The target was a cyanobacterial 2Fe-2S iron-sulfur cluster-binding protein, or possibly one domain of it. The site was a stretch of helices and loops, with a run of acidic side chains bordered by a tyrosine and several small hydrophobic residues. Every structure and outcome here was a computational prediction, and none came from an assay.

Target sequence: MSVNIKFVLPSGETFLLSGEEGESLLQLKQSYPSELNDLECACEGSLACSTCHVIVDKIHYPMTGEISDEENDMLDLAPKVTATSRLGCQVKLTKQLEGAIFTIPSNNRNTSLSSR

Starting antibody Fv: VH: EVKLVESGGGLVQPGGSLRLSCATSGFTLFRRKFAWVRQPPGKALEWLAFISYKGLPDTTDYSASVKGRFTISRDNSQSILYLQMNTLRAEDSATYYCARAGSSSRAAPYWGQGTLVTVSA VL: QVLMTQTPLSLPVSLGDQASISCRSSQSLLDSNGKNLVEWYLQKPGQSPKLLIYKNSNRFSGVPDRFSGSGSGTDFTLKISRVEAEDLGVYYCFQSLYGPSTFGGGTKLEIK

Structure prediction before any mutation:
Amino acid sequence: MSVNIKFVLPSGETFLLSGEEGESLLQLKQSYPSELNDLECACEGSLACSTCHVIVDKIHYPMTGEISDEENDMLDLAPKVTATSRLGCQVKLTKQLEGAIFTIPSNNRNTSLSSR
Amino acid sequence: EVKLVESGGGLVQPGGSLRLSCATSGFTLFRRKFAWVRQPPGKALEWLAFISYKGLPDTTDYSASVKGRFTISRDNSQSILYLQMNTLRAEDSATYYCARAGSSSRAAPYWGQGTLVTVSA
Amino acid sequence: QVLMTQTPLSLPVSLGDQASISCRSSQSLLDSNGKNLVEWYLQKPGQSPKLLIYKNSNRFSGVPDRFSGSGSGTDFTLKISRVEAEDLGVYYCFQSLYGPSTFGGGTKLEIK
Repeated sequence: MSVNIKFVLPSGETFLLSGEEGESLLQLKQSYPSELNDLECACEGSLACSTCHVIVDKIHYPMTGEISDEENDMLDLAPKVTATSRLGCQVKLTKQLEGAIFTIPSNNRNTSLSSR
Repeated sequence: EVKLVESGGGLVQPGGSLRLSCATSGFTLFRRKFAWVRQPPGKALEWLAFISYKGLPDTTDYSASVKGRFTISRDNSQSILYLQMNTLRAEDSATYYCARAGSSSRAAPYWGQGTLVTVSA
Repeated sequence: QVLMTQTPLSLPVSLGDQASISCRSSQSLLDSNGKNLVEWYLQKPGQSPKLLIYKNSNRFSGVPDRFSGSGSGTDFTLKISRVEAEDLGVYYCFQSLYGPSTFGGGTKLEIK
């Protein structure tokens, strides 16, 4: 079933987007590549980069599921990490996430290669 | 590198209180799960207290031997884990370790060096 | 609280021997995903415990392949195929399925 969520871009622009339960935010980015251009997802969910980093609103963060050690290790390398940060490829949409807000931080670059 | 360093151990009288600190570095504290484990001299390890991250606030649990007397907490801004120990007894005398547990189980690959607590008159 | 019973209490060996340490739990440690949530630690004198095996059969990073864990349900075994001097110390089994988690009583591996 459909889940409606909001993305806040580094510019401050927002998009209300719709995805299906069970889809990750990586899969959602693939459905909305123009709207979510700032969400790079360079390693395509392999946990080899932090470019799918999103900040989840405090109300919905507990509903995003458990964070693996691999995700936490990669987030520790990410710029602008917060207490409610996740890697979007690891967050799957559920009905509990209806109305959730995901903020894309600026400088969301691939840290595994130390590239620009 | 992942580091945990306990401090705050010492000599305390029965019925007294003590707060142990575990300074952490090499990782972001607030997304990790932690435990306190103790070991009386010459005896087996005892798991005491666990703190998980489940959003805000944290969730905790305790062994029956310390529940109601000990409190695990963390200060994410200072990267410090705490164990508040109240109503101390002679049987609480031990080396106290902090440990970082894994995300999917309570298995703990990272441990501090321990701090000694002695409860005696 | 789940009781973890380790045997033997002390295990004297010669270097190069195979060693086996047993751990029995008072309740099944098999989770709903078919994983046995049993861990094994080694503590050398004056040191903190070190994780060897997690979820019954997975070696933690850097642990030699001479260490292996096996068993299911309530009966678990740690095997060391060829004991080396670095392996001496006290071994603890640990259950991570039920809160509060519990350690076994320990098994001292020592030279005969």

Residues are numbered sequentially along each chain, not by an antibody numbering scheme. At the start, CDR-H1 made most of the contacts. Heavy-chain R32 formed salt bridges with the target's D69, D73 and D76, heavy-chain R31 reached N72, L75 and D76, and heavy-chain F30 rested against T82 and A83. Heavy-chain Y53, in CDR-H2, lay against the target's Y61, and heavy-chain S103, in CDR-H3, hydrogen-bonded to D69.

The first variant carried heavy-chain T28→Q in CDR-H1. Put simply, the replacement was predicted to make the binder stick to the target more tightly. Threonine had hydrogen-bonded to the target's D76 through both backbone and side chain. Glutamine kept the backbone bond, reached the backbone of D76 and lay against that residue, while heavy-chain R31 gained contact with the target's V81. The longer side chain probably covered this surface better, and the variant became the running best.

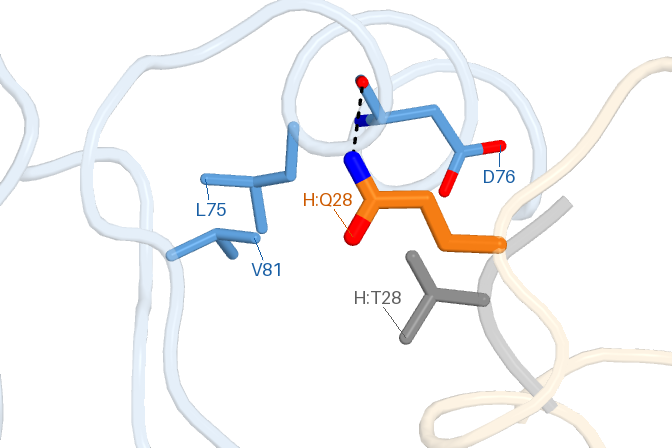
Heavy-chain T28→Q near the target's L75, D76 and V81, with the old side chain in gray, the new one in orange and target residues in blue. In every panel, a dashed line is a polar contact in that particular model; the text counts only contacts that most of the models share.

Heavy-chain G102→S, in CDR-H3, made predicted binding about the same. Glycine had only grazed the target's D69, and serine did likewise. There seemed to be room for a small polar group but little for it to do, so the running best stayed as it was.

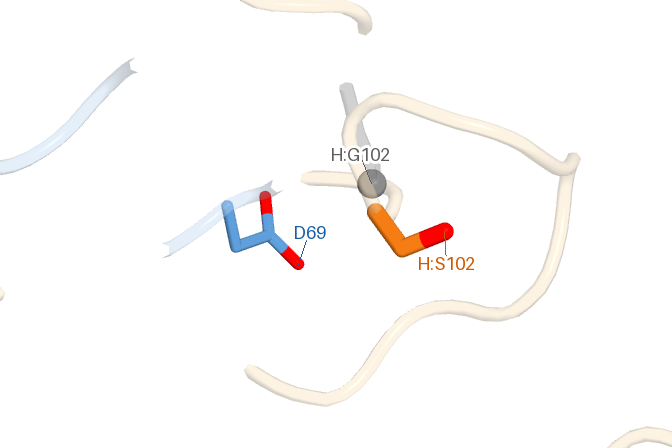
Heavy-chain G102→S beside the target's D69.

The binder bearing heavy-chain S104→G in CDR-H3 and light-chain N33→W in CDR-L1 was predicted to engage the target far less tightly than the running best. S104 had touched the target's E66 and hydrogen-bonded to the backbone of I67, while N33 had just brushed E66. The variant could not be placed reliably on the target. Glycine may have loosened the loop, or tryptophan may have crowded the interface, but their effects could not be separated. Both were dropped.

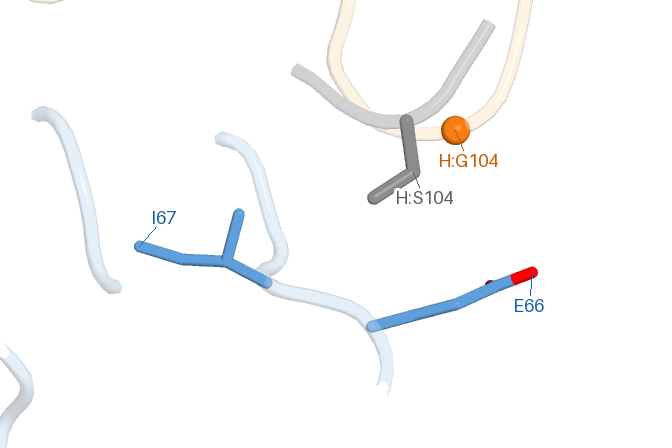
Heavy-chain S104→G near the target's E66 and I67, with the variant laid onto the earlier design's pose.

The heavy-chain F30→N variant, set against the running best, was a far weaker binder in the prediction. This CDR-H1 phenylalanine had rested against the target's V81, T82 and A83, and with asparagine no trustworthy binding arrangement emerged. A small polar amide was probably a poor substitute for a broad ring on this largely nonpolar patch. Phenylalanine stayed.

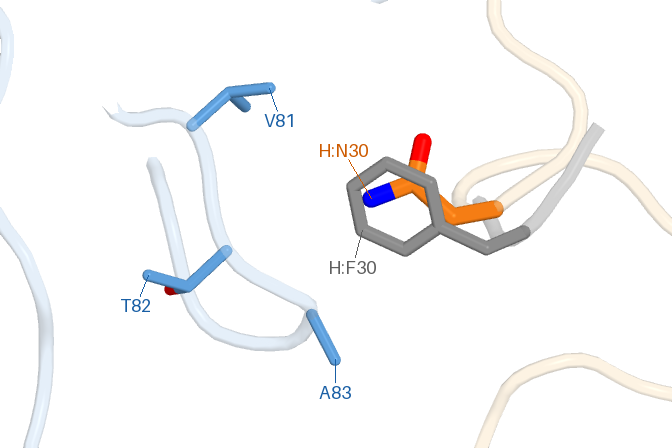
Heavy-chain F30→N near the target's V81, T82 and A83, with the variant laid onto the earlier design's pose.

Modelling heavy-chain R32→Q in CDR-H1 together with heavy-chain L56→R in CDR-H2 suggested much poorer binding. R32 had paired with the target's D69, D73 and D76 and also contacted N72, whereas L56 had no consistent partner. The variant's position on the target was uncertain. Removing the positive charge from among three aspartates was a plausible cause, although the new arginine could have contributed. Neither replacement was kept.

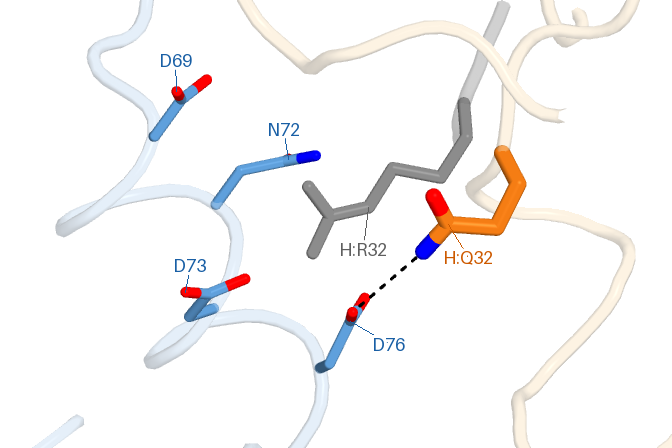
Heavy-chain R32→Q with the target's D69, N72, D73 and D76.

Heavy-chain S104→Y was predicted to loosen the binder's hold. Tyrosine hydrogen-bonded to the target's E70 but gave up serine's contacts with E66 and I67. Next door, heavy-chain S103 gained a bond to the backbone of D69 while losing I67 and N72, and heavy-chain R31 lost V81. The large ring appeared to shift the loop at a cost that its new bond did not repay, and serine was retained.

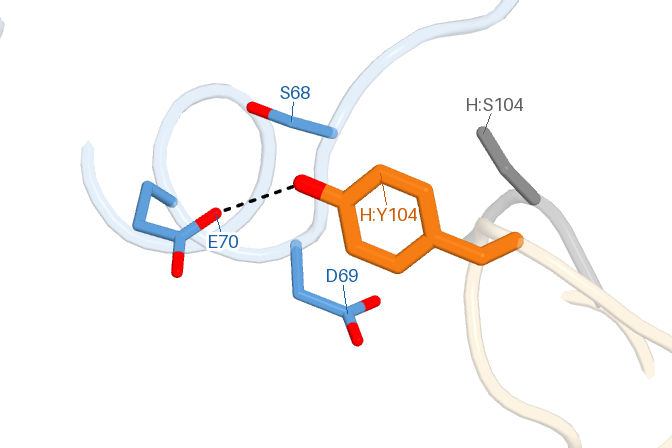
Heavy-chain S104→Y near the target's S68, D69 and E70, with the old binder laid onto the new pose.

Heavy-chain L56→Y left computed binding essentially unchanged. Where leucine had made no lasting contact, tyrosine settled against the target's Y61 and P62, both natural partners for an aromatic ring. However, heavy-chain R31 lost its salt bridge with D76. The gain and loss may have cancelled, and the running best did not change.

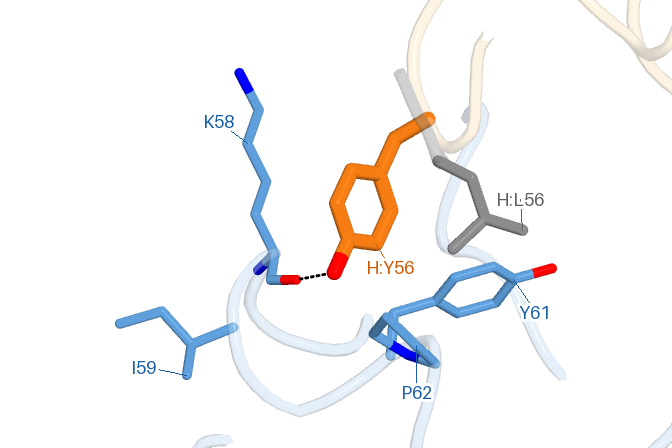
Heavy-chain L56→Y near the target's K58, I59, Y61 and P62.

With heavy-chain G102→E, the binder was expected to engage the target less tightly than the running best. Glutamate put a negative charge close to the target's D69, which glycine had scarcely reached. Heavy-chain K33 and K54 gained salt bridges with E66, but heavy-chain R31, R32 and S103 each lost a contact. Since neutral serine had been tolerated here, charge repulsion was the likely problem, and glutamate was discarded.

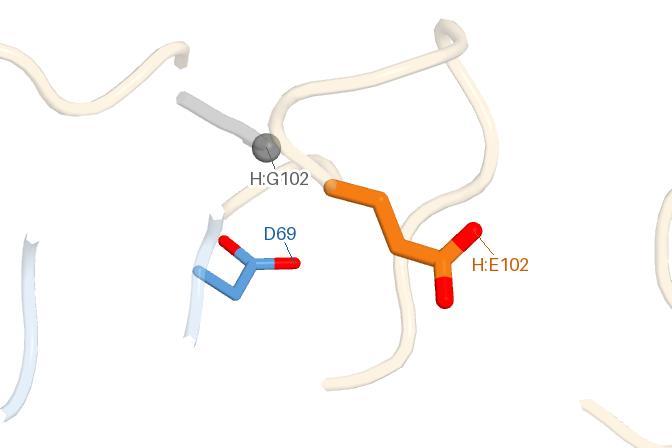
Heavy-chain G102→E beside the target's D69.

Set against the running best, the heavy-chain G55→A variant was a stronger predicted binder. This CDR-H2 glycine had hardly met the target's Y61, whereas alanine fitted against both Y61 and A83. Heavy-chain R31 also rearranged, trading its contacts with L75, D76 and V81 for hydrogen bonds to the backbones of T82, A83 and S85. The added methyl group may have filled a small gap and steadied the loop. This variant became the running best.

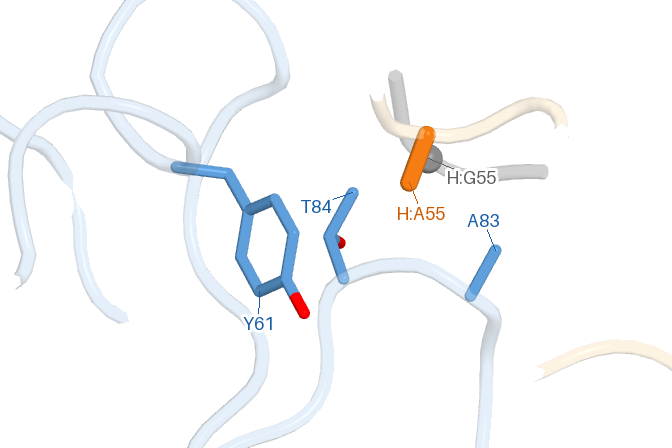
Heavy-chain G55→A with the target's Y61, A83 and T84.

The prediction for heavy-chain S104→T suggested poorer binding. Threonine touched the target's E66 just as serine had, so the local contacts did not explain the result. Farther away, heavy-chain R31 regained L75 but lost its new backbone bonds to T82, A83 and S85. Even a small branch may have altered how the binder sat, and serine stayed.

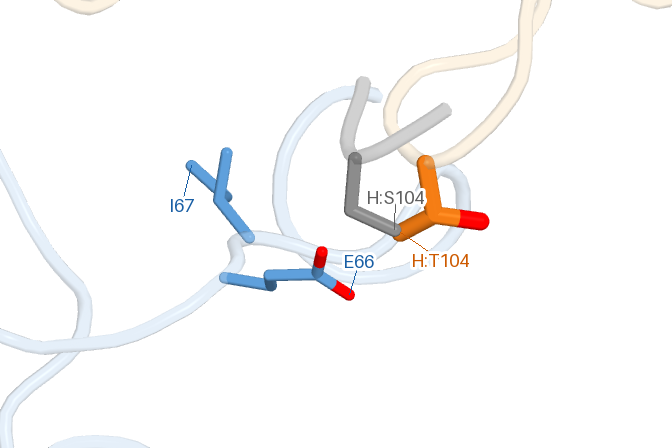
Heavy-chain S104→T near the target's E66 and I67.

Put simply, heavy-chain F27→V in CDR-H1 was predicted to make the binder stick far less tightly. Phenylalanine had only skimmed the target's D76, yet the valine variant had no dependable placement. So slight a contact could hardly account for the loss. More likely, the ring supported the shape of CDR-H1 from within, and it was kept.

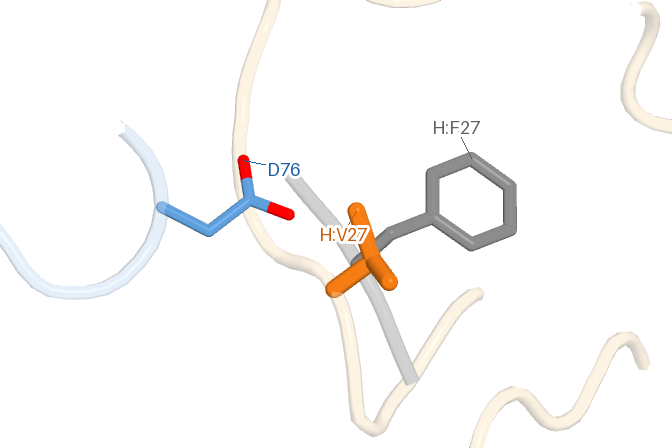
Heavy-chain F27→V near the target's D76.

Heavy-chain R32→K made modelled binding weaker. Lysine preserved the salt bridges with the target's D73 and D76 and still touched N72, but it lost D69 and the hydrogen bond to the N72 backbone. Heavy-chain R100 picked up a salt bridge with D73, while heavy-chain F30 lost V81. Charge alone seemed insufficient, probably because arginine's broad guanidinium group can serve more partners at once. Arginine remained.

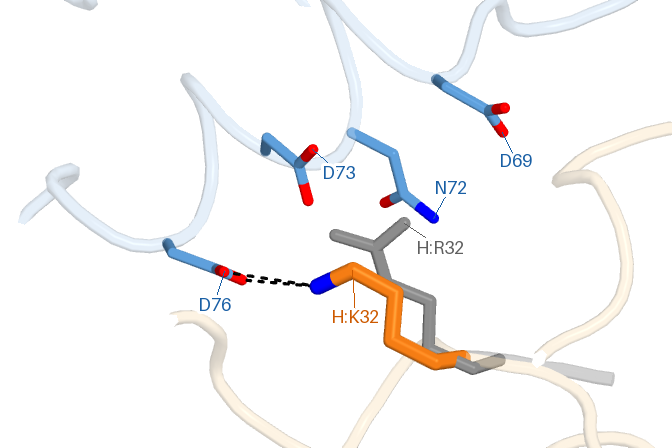
Heavy-chain R32→K with the target's D69, N72, D73 and D76.

The binder bearing heavy-chain L29→F, K54→E, L56→Y and G102→S was predicted to engage the target more tightly than the running best. Position 29, in CDR-H1, had no regular target contact before or after. In CDR-H2, K54 had also lacked one, but glutamate formed a salt bridge with the target's K58 and touched A83. Tyrosine extended leucine's contact with Y61 to include P62, serine still only grazed D69, and heavy-chain R31 regained V81. The tyrosine and serine had each been neutral alone on an earlier design, and no single replacement could be credited here. All four were carried forward.

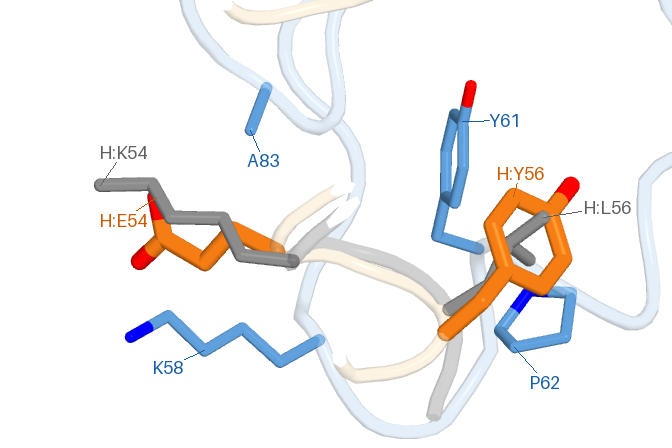
Heavy-chain L56→Y and K54→E with the target's K58, Y61, P62 and A83.

The variant with heavy-chain Q28→L and A108→P was a stronger predicted binder than the running best. Leucine gave up glutamine's hydrogen bond to the backbone of the target's D76, but kept its own backbone bond and its contact with D76, and added V81. Heavy-chain R31 also came to rest against S85. Position 108, in CDR-H3, stayed clear of the target with either residue. Better nonpolar contact, a stiffer loop or both could have helped, and both replacements were kept.

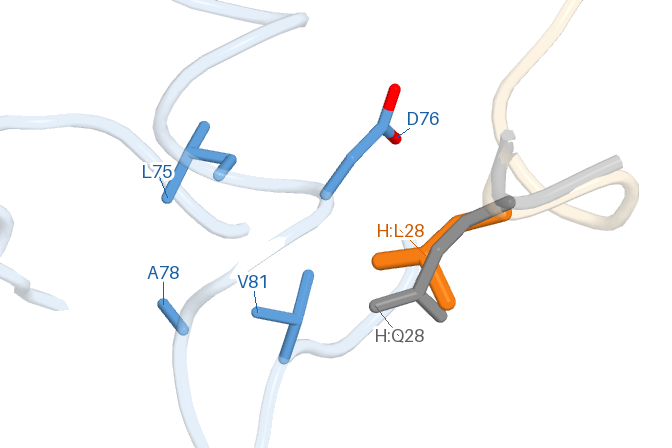
Heavy-chain Q28→L with the target's L75, D76, A78 and V81.

That variant was the best overall, with a confidently modelled interface and far better predicted binding than the start. It differed by heavy-chain T28→L, L29→F, K54→E, G55→A, L56→Y, G102→S and A108→P.

Final design: VH: EVKLVESGGGLVQPGGSLRLSCATSGFLFFRRKFAWVRQPPGKALEWLAFISYEAYPDTTDYSASVKGRFTISRDNSQSILYLQMNTLRAEDSATYYCARASSSSRAPPYWGQGTLVTVSA VL: QVLMTQTPLSLPVSLGDQASISCRSSQSLLDSNGKNLVEWYLQKPGQSPKLLIYKNSNRFSGVPDRFSGSGSGTDFTLKISRVEAEDLGVYYCFQSLYGPSTFGGGTKLEIK

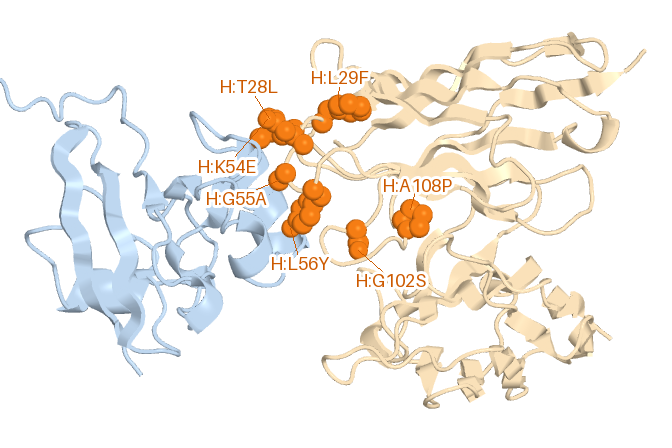
The whole final complex, with the target in pale blue, the binder in pale orange and side chains that differ from the start as orange spheres.

For this target, the predictions favored an interface centred on CDR-H1. Heavy-chain position 32 called for arginine to span the target's D69, D73 and D76, and position 30 for a ring against V81, T82 and A83. Heavy-chain R31 tied N72 to the backbones of T82 and S85. Longer side chains suited heavy-chain position 28, where the best design had leucine against D76 and V81.

Around the target's Y61 and P62, the predictions favored alanine at heavy-chain position 55, flanked in the best design by Y53 and Y56. The neighbouring heavy-chain E54 touched A83, though its salt bridge with K58 did not persist in the final model. Along the target's E66 to D69, heavy-chain S103 and S104 supplied small polar side chains, and light-chain K55 paired with E66.

The predictions argued against a negative charge at heavy-chain position 102, a larger side chain at 104, a small polar one at 30 and even lysine at 32. They also favored keeping heavy-chain F27, which mattered far more than its slight contact with the target suggested.